# Mutating a nanobody against an Aspergillus YCII-related protein

The target was a YCII-related domain-containing protein from Aspergillus.

Target sequence: MSFYRLSRGVPTLPLAKASLPRGVASPRHVGKRSMATANSKKKEFLCILPDKPDALNLRKQVRPAHLEDIKPLVASGRVVAGGAMVERHPEEGEGVPFKGSMMIYTGESIEDVRETLMKDIYAKSGVWDLEKAQIIPFISAIREQLSKR

Starting nanobody, numbered sequentially along the chain: QVQLVESGGGSVQAGGSLRLSCAASGSISDINAMGWFRQAPGKEREGVAALRTRDGRTYYADSVKGRFTVSLDNAKNTVYLQMNSLKPEDTALYYCAATSFRYFDSKDPLDYQYWGQGTQVTVSA

Structure prediction before any mutation:
């Protein structure tokens, strides 16, 4: 069931007390260590970022640049989860029916996060419908990647 | 990190045959599809044929069905396009392409991440 979207910029905010993500201080966690250090005062924000109507081809055109541009944000801990929202799960041999993005950004405030997401090529090129974007303060409880097969 | 090198293009008279080859190298274990696109002067790039590496399922554009065959030699990491009964309208620059995306539309060039430089096919009347 699709999540009900409110109009832009005014989600009803829970007053959650976000904790810093627990960093894993170990060898081989270069990006994660960077994220933990950079996030000493940062909180998580769940962002629901619908695409504009008829943005599918534009999204595909700029997707390679988007995927490259998010790598430093992931390495620094500014993005801690992300993925595509889809109209339906595609079958093998089908293209992805993109309808938007879900991102969990870190930042000091909704305004800080909005500034970061507005630099994304999906925002700058007009893939995302920023008028319908939701930025929601978030406290992660469980976050596991789907097993690779 | 995937390199694709096409070969086998050339000139041929209508009714003739050519076989294109595309050798893949680099990080090829994650490639989920390889295919052939073509672009004639003044036209948009169009999908010609493609092969899904997991199970060998193929796609062909209607204009080439029955005349073109795509195949894969896993030992050589090479995809082929056998082109028979060539027509002047098959004249184009032919590109090999590959994608590691889990989901892709075989005919949509925007779903392919890696591209060769192209090989010219010219079919004279």
């Amino acid at each position: 069931m699709s999540f009900y979207r409110l109009s832009r910029g005014v989600p009803t905010l829970p007053l959650a007390k976000a904790s810093l993500p627990r960093g894993v201080a170990s060898p081989r966690h270069v990006g994660k260590r960077s994220m933990a250090t950079a996030n000493s005062k940062k909180k998580e924000f769940l962002c629901i970022l619908p695409d504009k109507p008829d943005a599918l081809n534009l999204r595909k055109q700029v997707r390679p640049a988007h995927l490259e541009d998010i790598k430093p944000l992931v390495a620094s801990g500014r993005v801690v989860a992300g993925g595509a929202m889809v109209e339906r799960h595609p079958e093998e041999g089908e293209g992805v029916p993109f309808k938007g993005s879900m991102m969990i950004y870190t930042g000091e405030s909704i305004e800080d996060v909005r500034e970061t997401l507005m630099k994304d090529i999906y925002a700058k090129s007009g893939v995302w419908d920023l008028e319908k974007a939701q930025i929601i303060p978030f406290i992660s409880a469980i976050r596991e990647q789907l097993s690779k097969r | 990190q995937v390199q694709l090198v096409e070969s086998g293009g050339g000139s041929v008279q209508a009714g003739g045959s050519l076989r294109l080859s595309c050798a893949a190298s680099g990080s090829i274990s994650d490639i989920n599809a390889m295919g052939w696109f073509r672009q004639a002067p003044g036209k948009e790039r169009e999908g010609v044929a493609a092969l899904r590496t997991r199970d060998g399922r193929t796609y062909y554009a209607d204009s080439v069905k029955g005349r073109f065959t795509v195949s894969l030699d896993n030992a050589k990491n090479t995809v082929y396009l056998q082109m028979n009964s060539l027509k002047p309208e098959d004249t184009a620059l032919y590109y090999c392409a590959a994608t590691s995306f889990r989901y892709f539309d075989s005919k949509d060039p925007l779903d392919y991440q890696y591209w060769g430089q192209g090989t010219q096919v010219t079919v004279s009347a």

All structures and binding outcomes described here were predicted by computation, and none was measured.

## Phe104Val

Predicted affinity improved after Phe104Val, and this variant replaced the starting design as the baseline. In the binder's CDR3 loop, both Phe104 and Val104 made a backbone-to-backbone hydrogen bond with target Glu94. The new contact lay nearby, where binder Phe101 reached target Leu67, so the smaller side chain may have let the loop settle more closely.

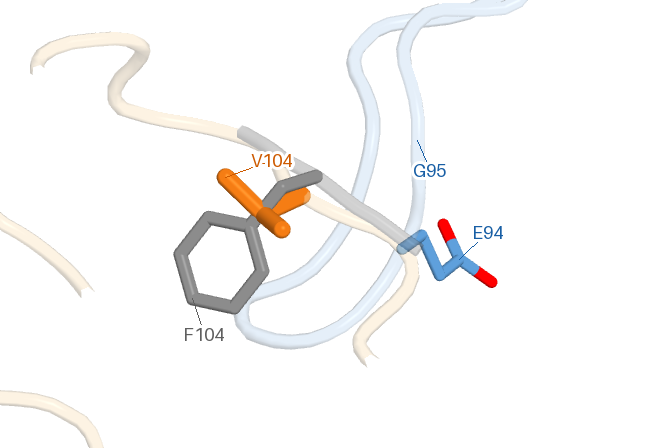
Phe104Val beside target Glu94 and Gly95, with the old side chain gray, the new one orange and target residues blue. The close-ups each come from a single predicted structure, whose polar contacts are dashed; the text counts only contacts that most of the models share.

## Phe101Glu

With Phe101Glu, the modelled interaction was essentially undisturbed, and the baseline stood. In CDR3, Phe101 had rested against target Arg63 and Leu67, whereas Glu101 formed a salt bridge with Arg63. The charge pair apparently compensated for the lost aromatic packing.

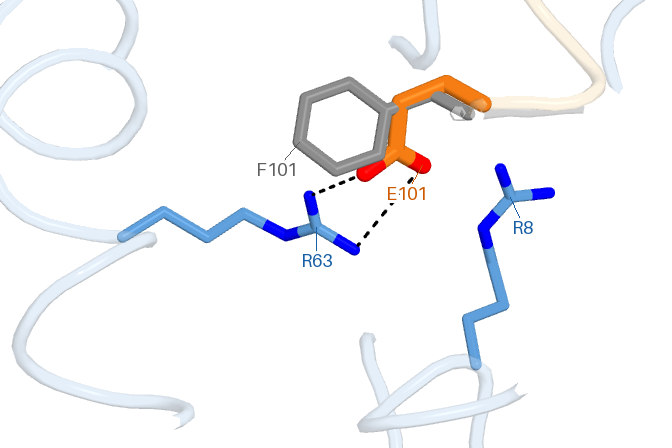
Phe101Glu near target Arg8 and Arg63, with the old binder overlaid on the new pose.

## Asp105Ile

Carrying Asp105Ile, the nanobody was predicted to bind more weakly, and the mutation was set aside. CDR3 Asp105 had only grazed target Gly93, Glu94 and Gly95, while Ile105 packed against Glu92 and made a backbone hydrogen bond with Gly93.

The binder shifted and gained further contacts with target Gly93 and Val96, but its Tyr103 left target Pro90, Glu91 and Val96. That loss may have outweighed the gains in this background.

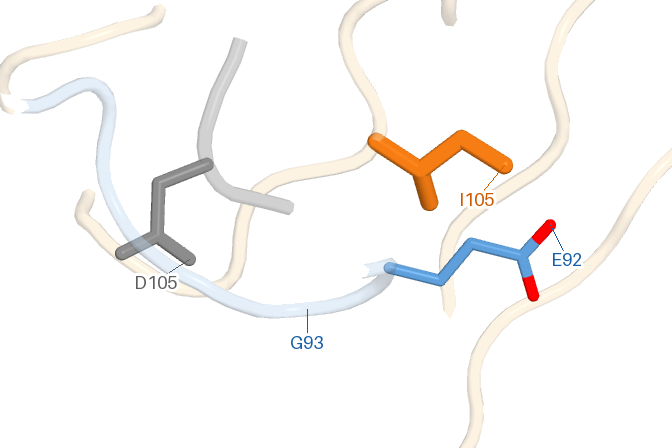
Asp105Ile beside target Glu92 and Gly93, with the old binder overlaid on the new pose.

## Phe101Glu/Lys107Asn/Gln113Phe

The Phe101Glu/Lys107Asn/Gln113Phe variant was predicted to associate far more readily and became the baseline. Within CDR3, Glu101 again traded packing for a salt bridge with target Arg63, and position 107 made no lasting contact in either form. Phe113 lay against the target's helical Pro64 and Leu67, where Gln113 had held nothing. The pose moved, and binder Tyr103 lost target Glu91.

Phe113 plausibly restored the nonpolar cover that Glu101 gave up, although its contribution was not isolated.

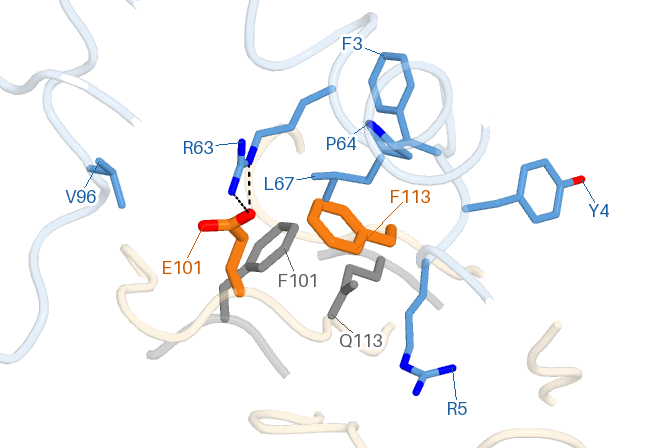
Phe101Glu and Gln113Phe among target residues including Arg63, Pro64 and Leu67.

## Ser27Asn/Glu101Asn

Once Ser27Asn/Glu101Asn was in the sequence, predicted affinity was far lower, and the pair was discarded. Ser27 in CDR1 had made no stable contact, whereas binder Glu101 had paired with target Arg63. Neutral asparagine cannot form that salt bridge, which suggests a cause, but no reliable complex emerged and the mutations were not separated.

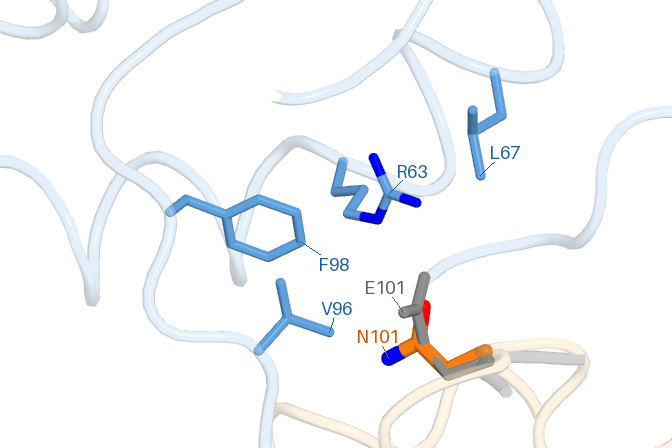
Glu101Asn placed on the earlier pose, near target Arg63, Leu67, Val96 and Phe98.

## Tyr59Trp/Leu110Phe/Tyr114Ile

Tyr59Trp/Leu110Phe/Tyr114Ile gave a much looser binder in the prediction and was not kept. In CDR2, Trp59 lost the hydrogen bond that tyrosine had made to target Glu92. In CDR3, Phe110 retained leucine's packing against target Asn57 and Lys60 and added Gln61, while position 114 remained unengaged.

As the binder moved, its Asp111 packed against target Lys60, but its Phe113 left Leu67. The added packing apparently could not make up for the losses.

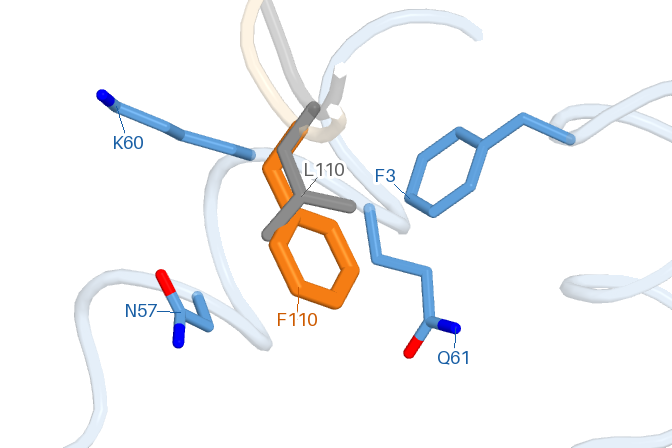
Leu110Phe beside target Phe3, Asn57, Lys60 and Gln61.

## Arg102Lys

Predicted affinity was about the same after Arg102Lys, so the baseline was retained. Neither side chain at this CDR3 position touched the target consistently, and the exchange preserved the positive charge.

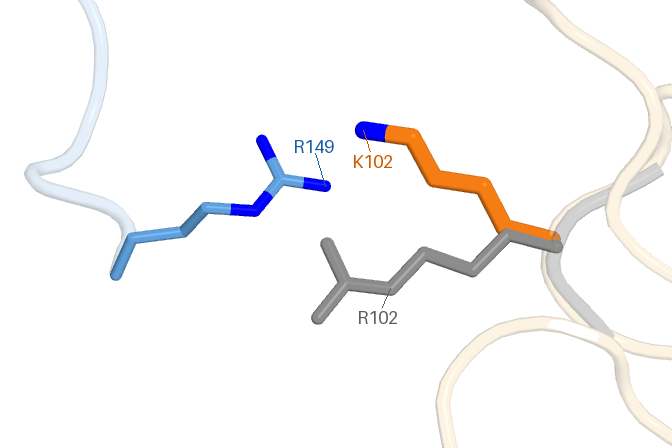
Arg102Lys with target Arg149.

## Asp30Ser

Asp30Ser left the computed strength of the interaction about the same and was not adopted. The pose shifted, but neither aspartate nor serine at this CDR1 position formed a lasting contact.

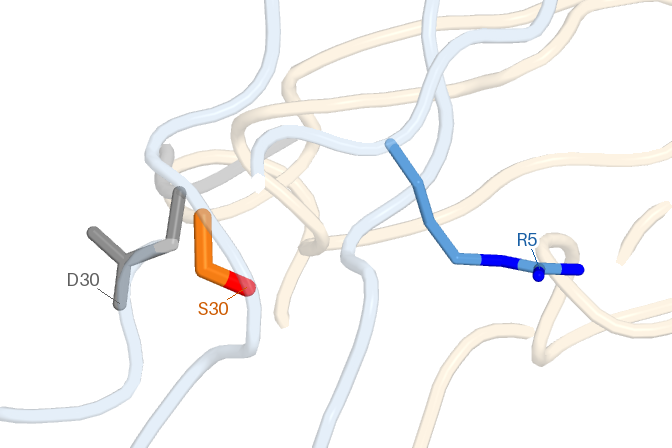
Asp30Ser with target Arg5.

## Arg52Thr/Phe113Tyr/Tyr114Gln

Carrying Arg52Thr/Phe113Tyr/Tyr114Gln, the nanobody was expected to bind more weakly than the baseline, which stayed in place. Threonine removed the salt bridge between CDR2 Arg52 and target Glu92. Binder Tyr113 kept target Pro64 and hydrogen-bonded to Arg63 but no longer covered Leu67. Position 114 stayed out of steady contact, and binder Tyr103 exchanged target Val96 for Glu91. Either the lost charge pair or the lost nonpolar packing could have contributed.

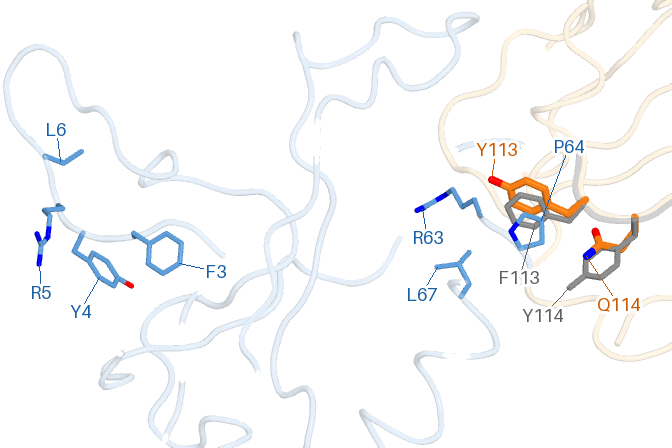
Phe113Tyr and Tyr114Gln among target residues including Arg63, Pro64 and Leu67.

## Tyr114Trp

The Tyr114Trp variant was predicted to associate about as readily as the baseline and was not carried forward. Although next to binder Phe113, neither aromatic ring found a steady partner on the target.

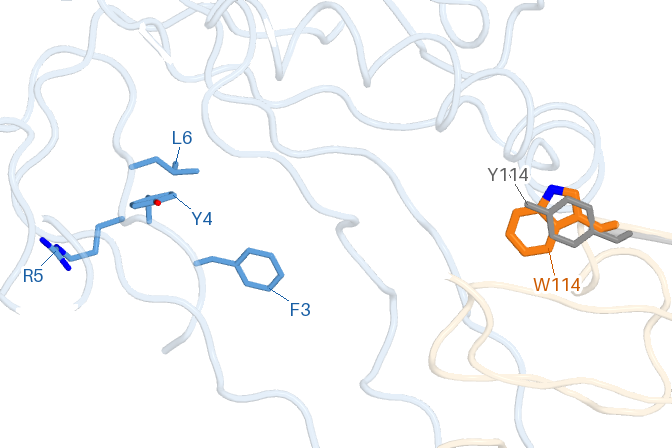
Tyr114Trp near target Phe3, Tyr4, Arg5 and Leu6.

## Arg54Ser

With Arg54Ser in the sequence, predicted affinity was essentially unchanged, as was the baseline. CDR2 Arg54 had formed a salt bridge with target Glu92 in the starting design but had no stable contact by this stage. Serine made none either, so although the pose moved, there was probably little to lose.

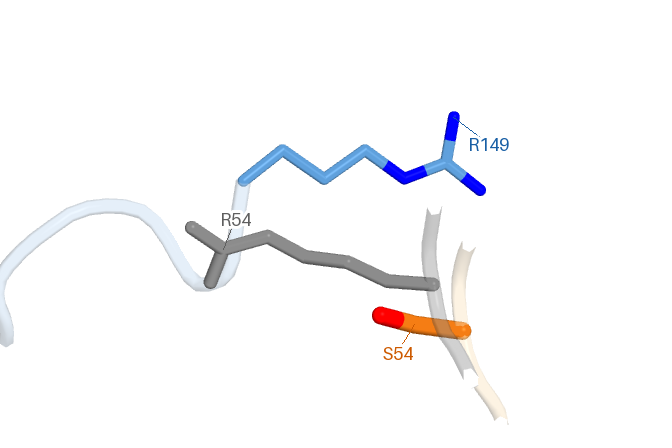
Arg54Ser with target Arg149.

## Tyr103Asp

Tyr103Asp loosened predicted binding and was rejected. The CDR3 tyrosine had spanned target loop residues Pro90 and Val96, while aspartate, in a shifted pose, reached only Pro90. A short, charged side chain probably suited this nonpolar patch poorly, especially in a loop already rich in glutamates.

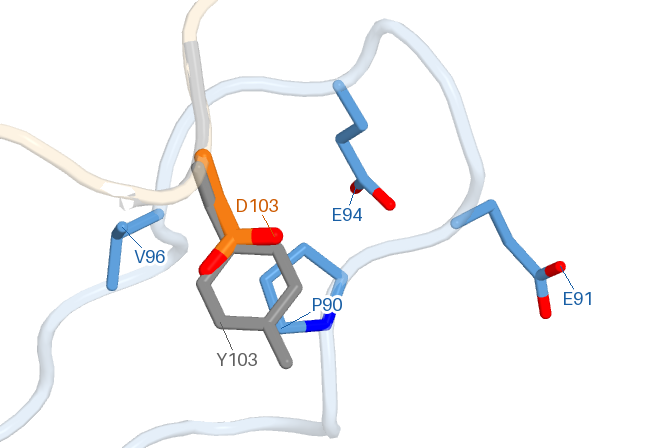
Tyr103Asp beside target Pro90, Glu91, Glu94 and Val96.

## Glu101Pro

Predicted affinity fell sharply after Glu101Pro, and the baseline kept its glutamate. The variant could not be placed reliably on the target. Proline offers neither glutamate's salt bridge to target Arg63 nor the broad packing surface of the original phenylalanine, and its constrained backbone may also have distorted CDR3.

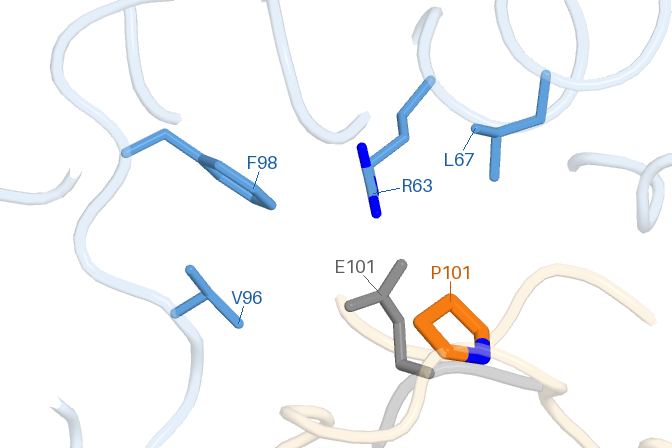
Glu101Pro placed on the earlier pose, near target Arg63, Leu67, Val96 and Phe98.

## Asp30Glu/Asp108Asn/Leu110Lys/Tyr114Arg

Asp30Glu/Asp108Asn/Leu110Lys/Tyr114Arg severely undermined the modelled interaction and was dropped. In the baseline, binder Asp108 formed a salt bridge with target Lys60, binder Leu110 lay against Asn57 and Lys60, and the other two positions had no steady partners.

The variant removed a negative charge and introduced a positive one beside target Lys60. Repulsion is a reasonable inference, but with four mutations and no dependable pose, the cause remained uncertain.

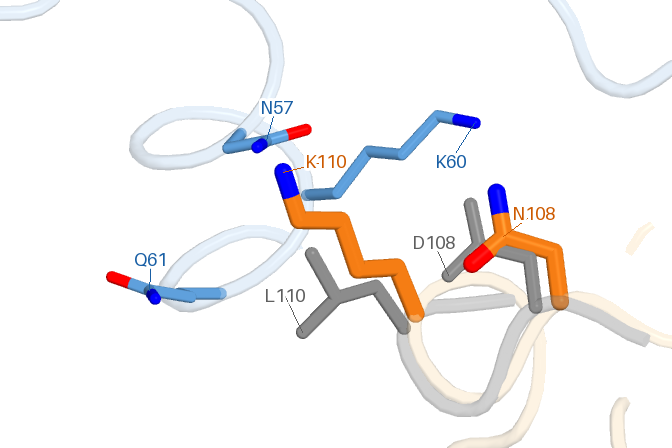
Leu110Lys and Asp108Asn placed on the earlier pose, near target Asn57, Lys60 and Gln61.

## Arg102Lys/Asp105Ile

Carrying Arg102Lys/Asp105Ile, the nanobody was predicted to bind more strongly and became the baseline. Position 102 remained unengaged. Ile105 again replaced aspartate's glancing contacts with packing against target Glu92 and a backbone hydrogen bond to Gly93.

In the shifted pose, binder Val104 met target Val96, and binder Asn107 made a backbone hydrogen bond with Gly93. Binder Tyr103 moved from target Pro90 and Val96 to Leu146, and binder Arg52 lost its salt bridge to Glu92.

Arg102Lys alone had been neutral on the same baseline, while Asp105Ile had hurt an earlier one. The value of isoleucine therefore seemed to depend on the surrounding sequence.

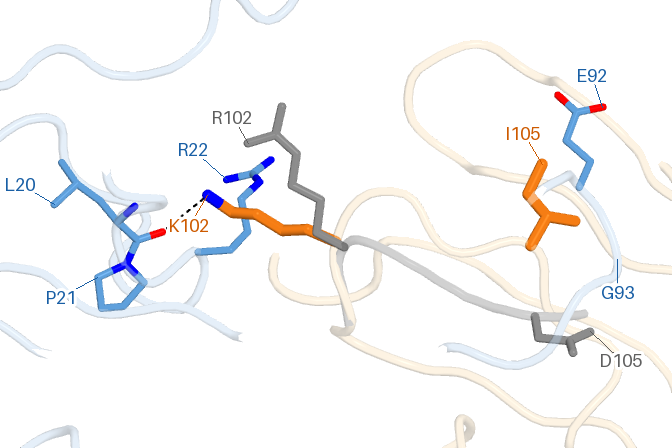
Asp105Ile and Arg102Lys with target residues including Arg22, Glu92 and Gly93, the old binder overlaid on the new pose.

## Leu110Trp/Asp111Tyr

The Leu110Trp/Asp111Tyr variant was predicted to associate far less readily and was discarded. Binder Leu110 had packed against target Asn57 and Lys60. Binder Asp111 had touched both Lys60 and Val96, forming a salt bridge with the first and a hydrogen bond to the backbone of the second. No convincing complex was obtained, perhaps because two bulky rings crowded the site while removing a charge partner for Lys60.

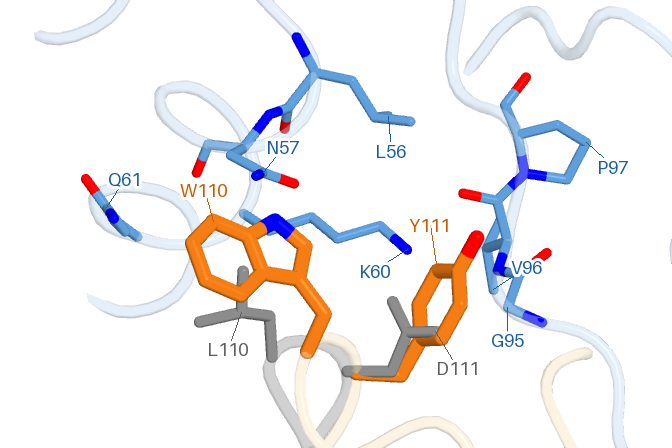
Leu110Trp/Asp111Tyr placed on the earlier pose, near target residues including Asn57, Lys60 and Val96.

## Ile28Thr

Once Ile28Thr was introduced, computed affinity stayed about level, and the baseline was kept. This CDR1 position made no lasting contact with either a nonpolar or a polar side chain.

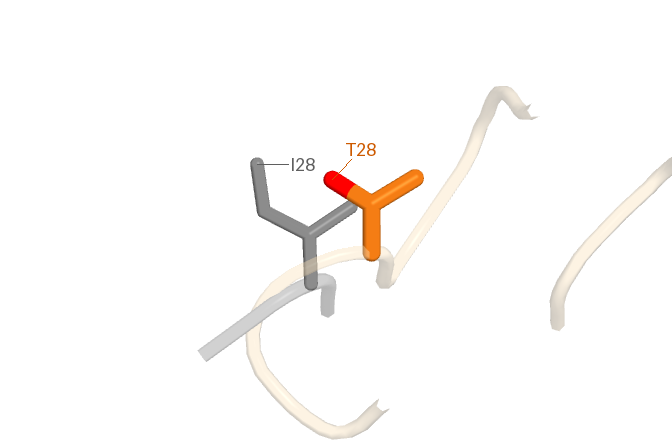
Ile28Thr, with no target residue close enough to be drawn.

## Ile28Thr/Ala33Ile/Arg54Ser/Lys102Gln

Ile28Thr/Ala33Ile/Arg54Ser/Lys102Gln tightened predicted binding, and all four mutations were kept. None of the new side chains held the target steadily. Of the old ones, only Arg54 had done so, through a hydrogen bond to the backbone of target Lys148.

The binder shifted, restoring its Arg52 salt bridge with target Glu92 and bringing its Tyr59 against the same residue. It also lost contacts from its Tyr103 to Leu146, its Val104 to Val96 and its Asn107 backbone to Gly93, and its Asp30 approached the like-charged target Glu68.

These mixed changes did not clearly explain the gain. Ala33Ile in CDR1 and Lys102Gln were never tested alone, so no single mutation could be credited.

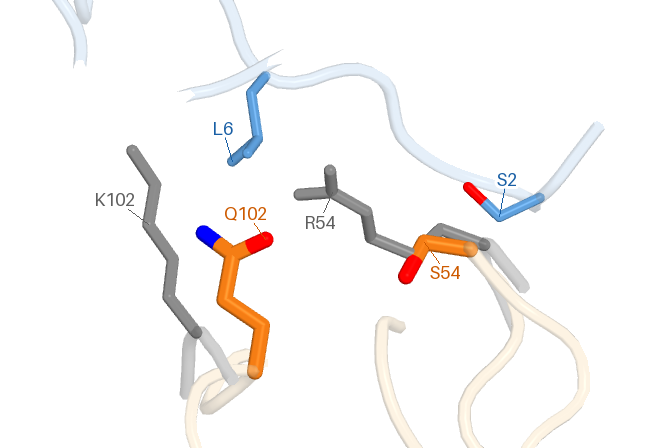
Arg54Ser and Lys102Gln near target Ser2 and Leu6, with the old binder overlaid on the new pose.

## The final design

The best design carried Ile28Thr/Ala33Ile/Arg54Ser/Phe101Glu/Arg102Gln/Phe104Val/Asp105Ile/Lys107Asn/Gln113Phe. It was predicted to bind far better than the starting nanobody, and its interface was modelled with confidence.

Final sequence: QVQLVESGGGSVQAGGSLRLSCAASGSTSDINIMGWFRQAPGKEREGVAALRTSDGRTYYADSVKGRFTVSLDNAKNTVYLQMNSLKPEDTALYYCAATSEQYVISNDPLDYFYWGQGTQVTVSA

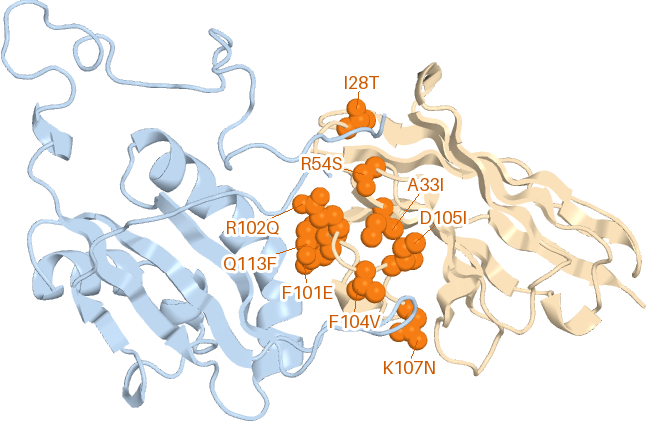
The final complex, with the target pale blue, the binder pale orange and side chains that differ from the start as orange spheres.

## What the predictions favored

Against the target's helical surface, the predictions favored acidic side chains next to nonpolar ones. Binder Glu101 paired with target Arg63 while binder Phe113 covered Arg63, Pro64 and Leu67. Binder Asp108 and Asp111 both paired with target Lys60, with the medium-sized Leu110 packed alongside.

Against the target's acidic loop, they favored positive charge, packing and backbone hydrogen bonds. Binder Arg52 and Arg57 formed salt bridges with target Glu92, while binder Tyr59, Val104 and Ile105 packed around it, the isoleucine helping only in a suitable background. The aromatic binder Tyr103 met target His89 and Pro90, and the small polar Ser106 and Asn107 bonded to the target's backbone.

The predictions disfavored proline at binder position 101 and aspartate at 103. They also disfavored combinations that removed the acids at 101, 108 or 111, put a ring or a positive charge at 110, or replaced Arg52 or Tyr59. Single changes at binder positions 28, 30, 54, 102 and 114 mattered little, although several mutations that were neutral alone belonged to favorable combinations.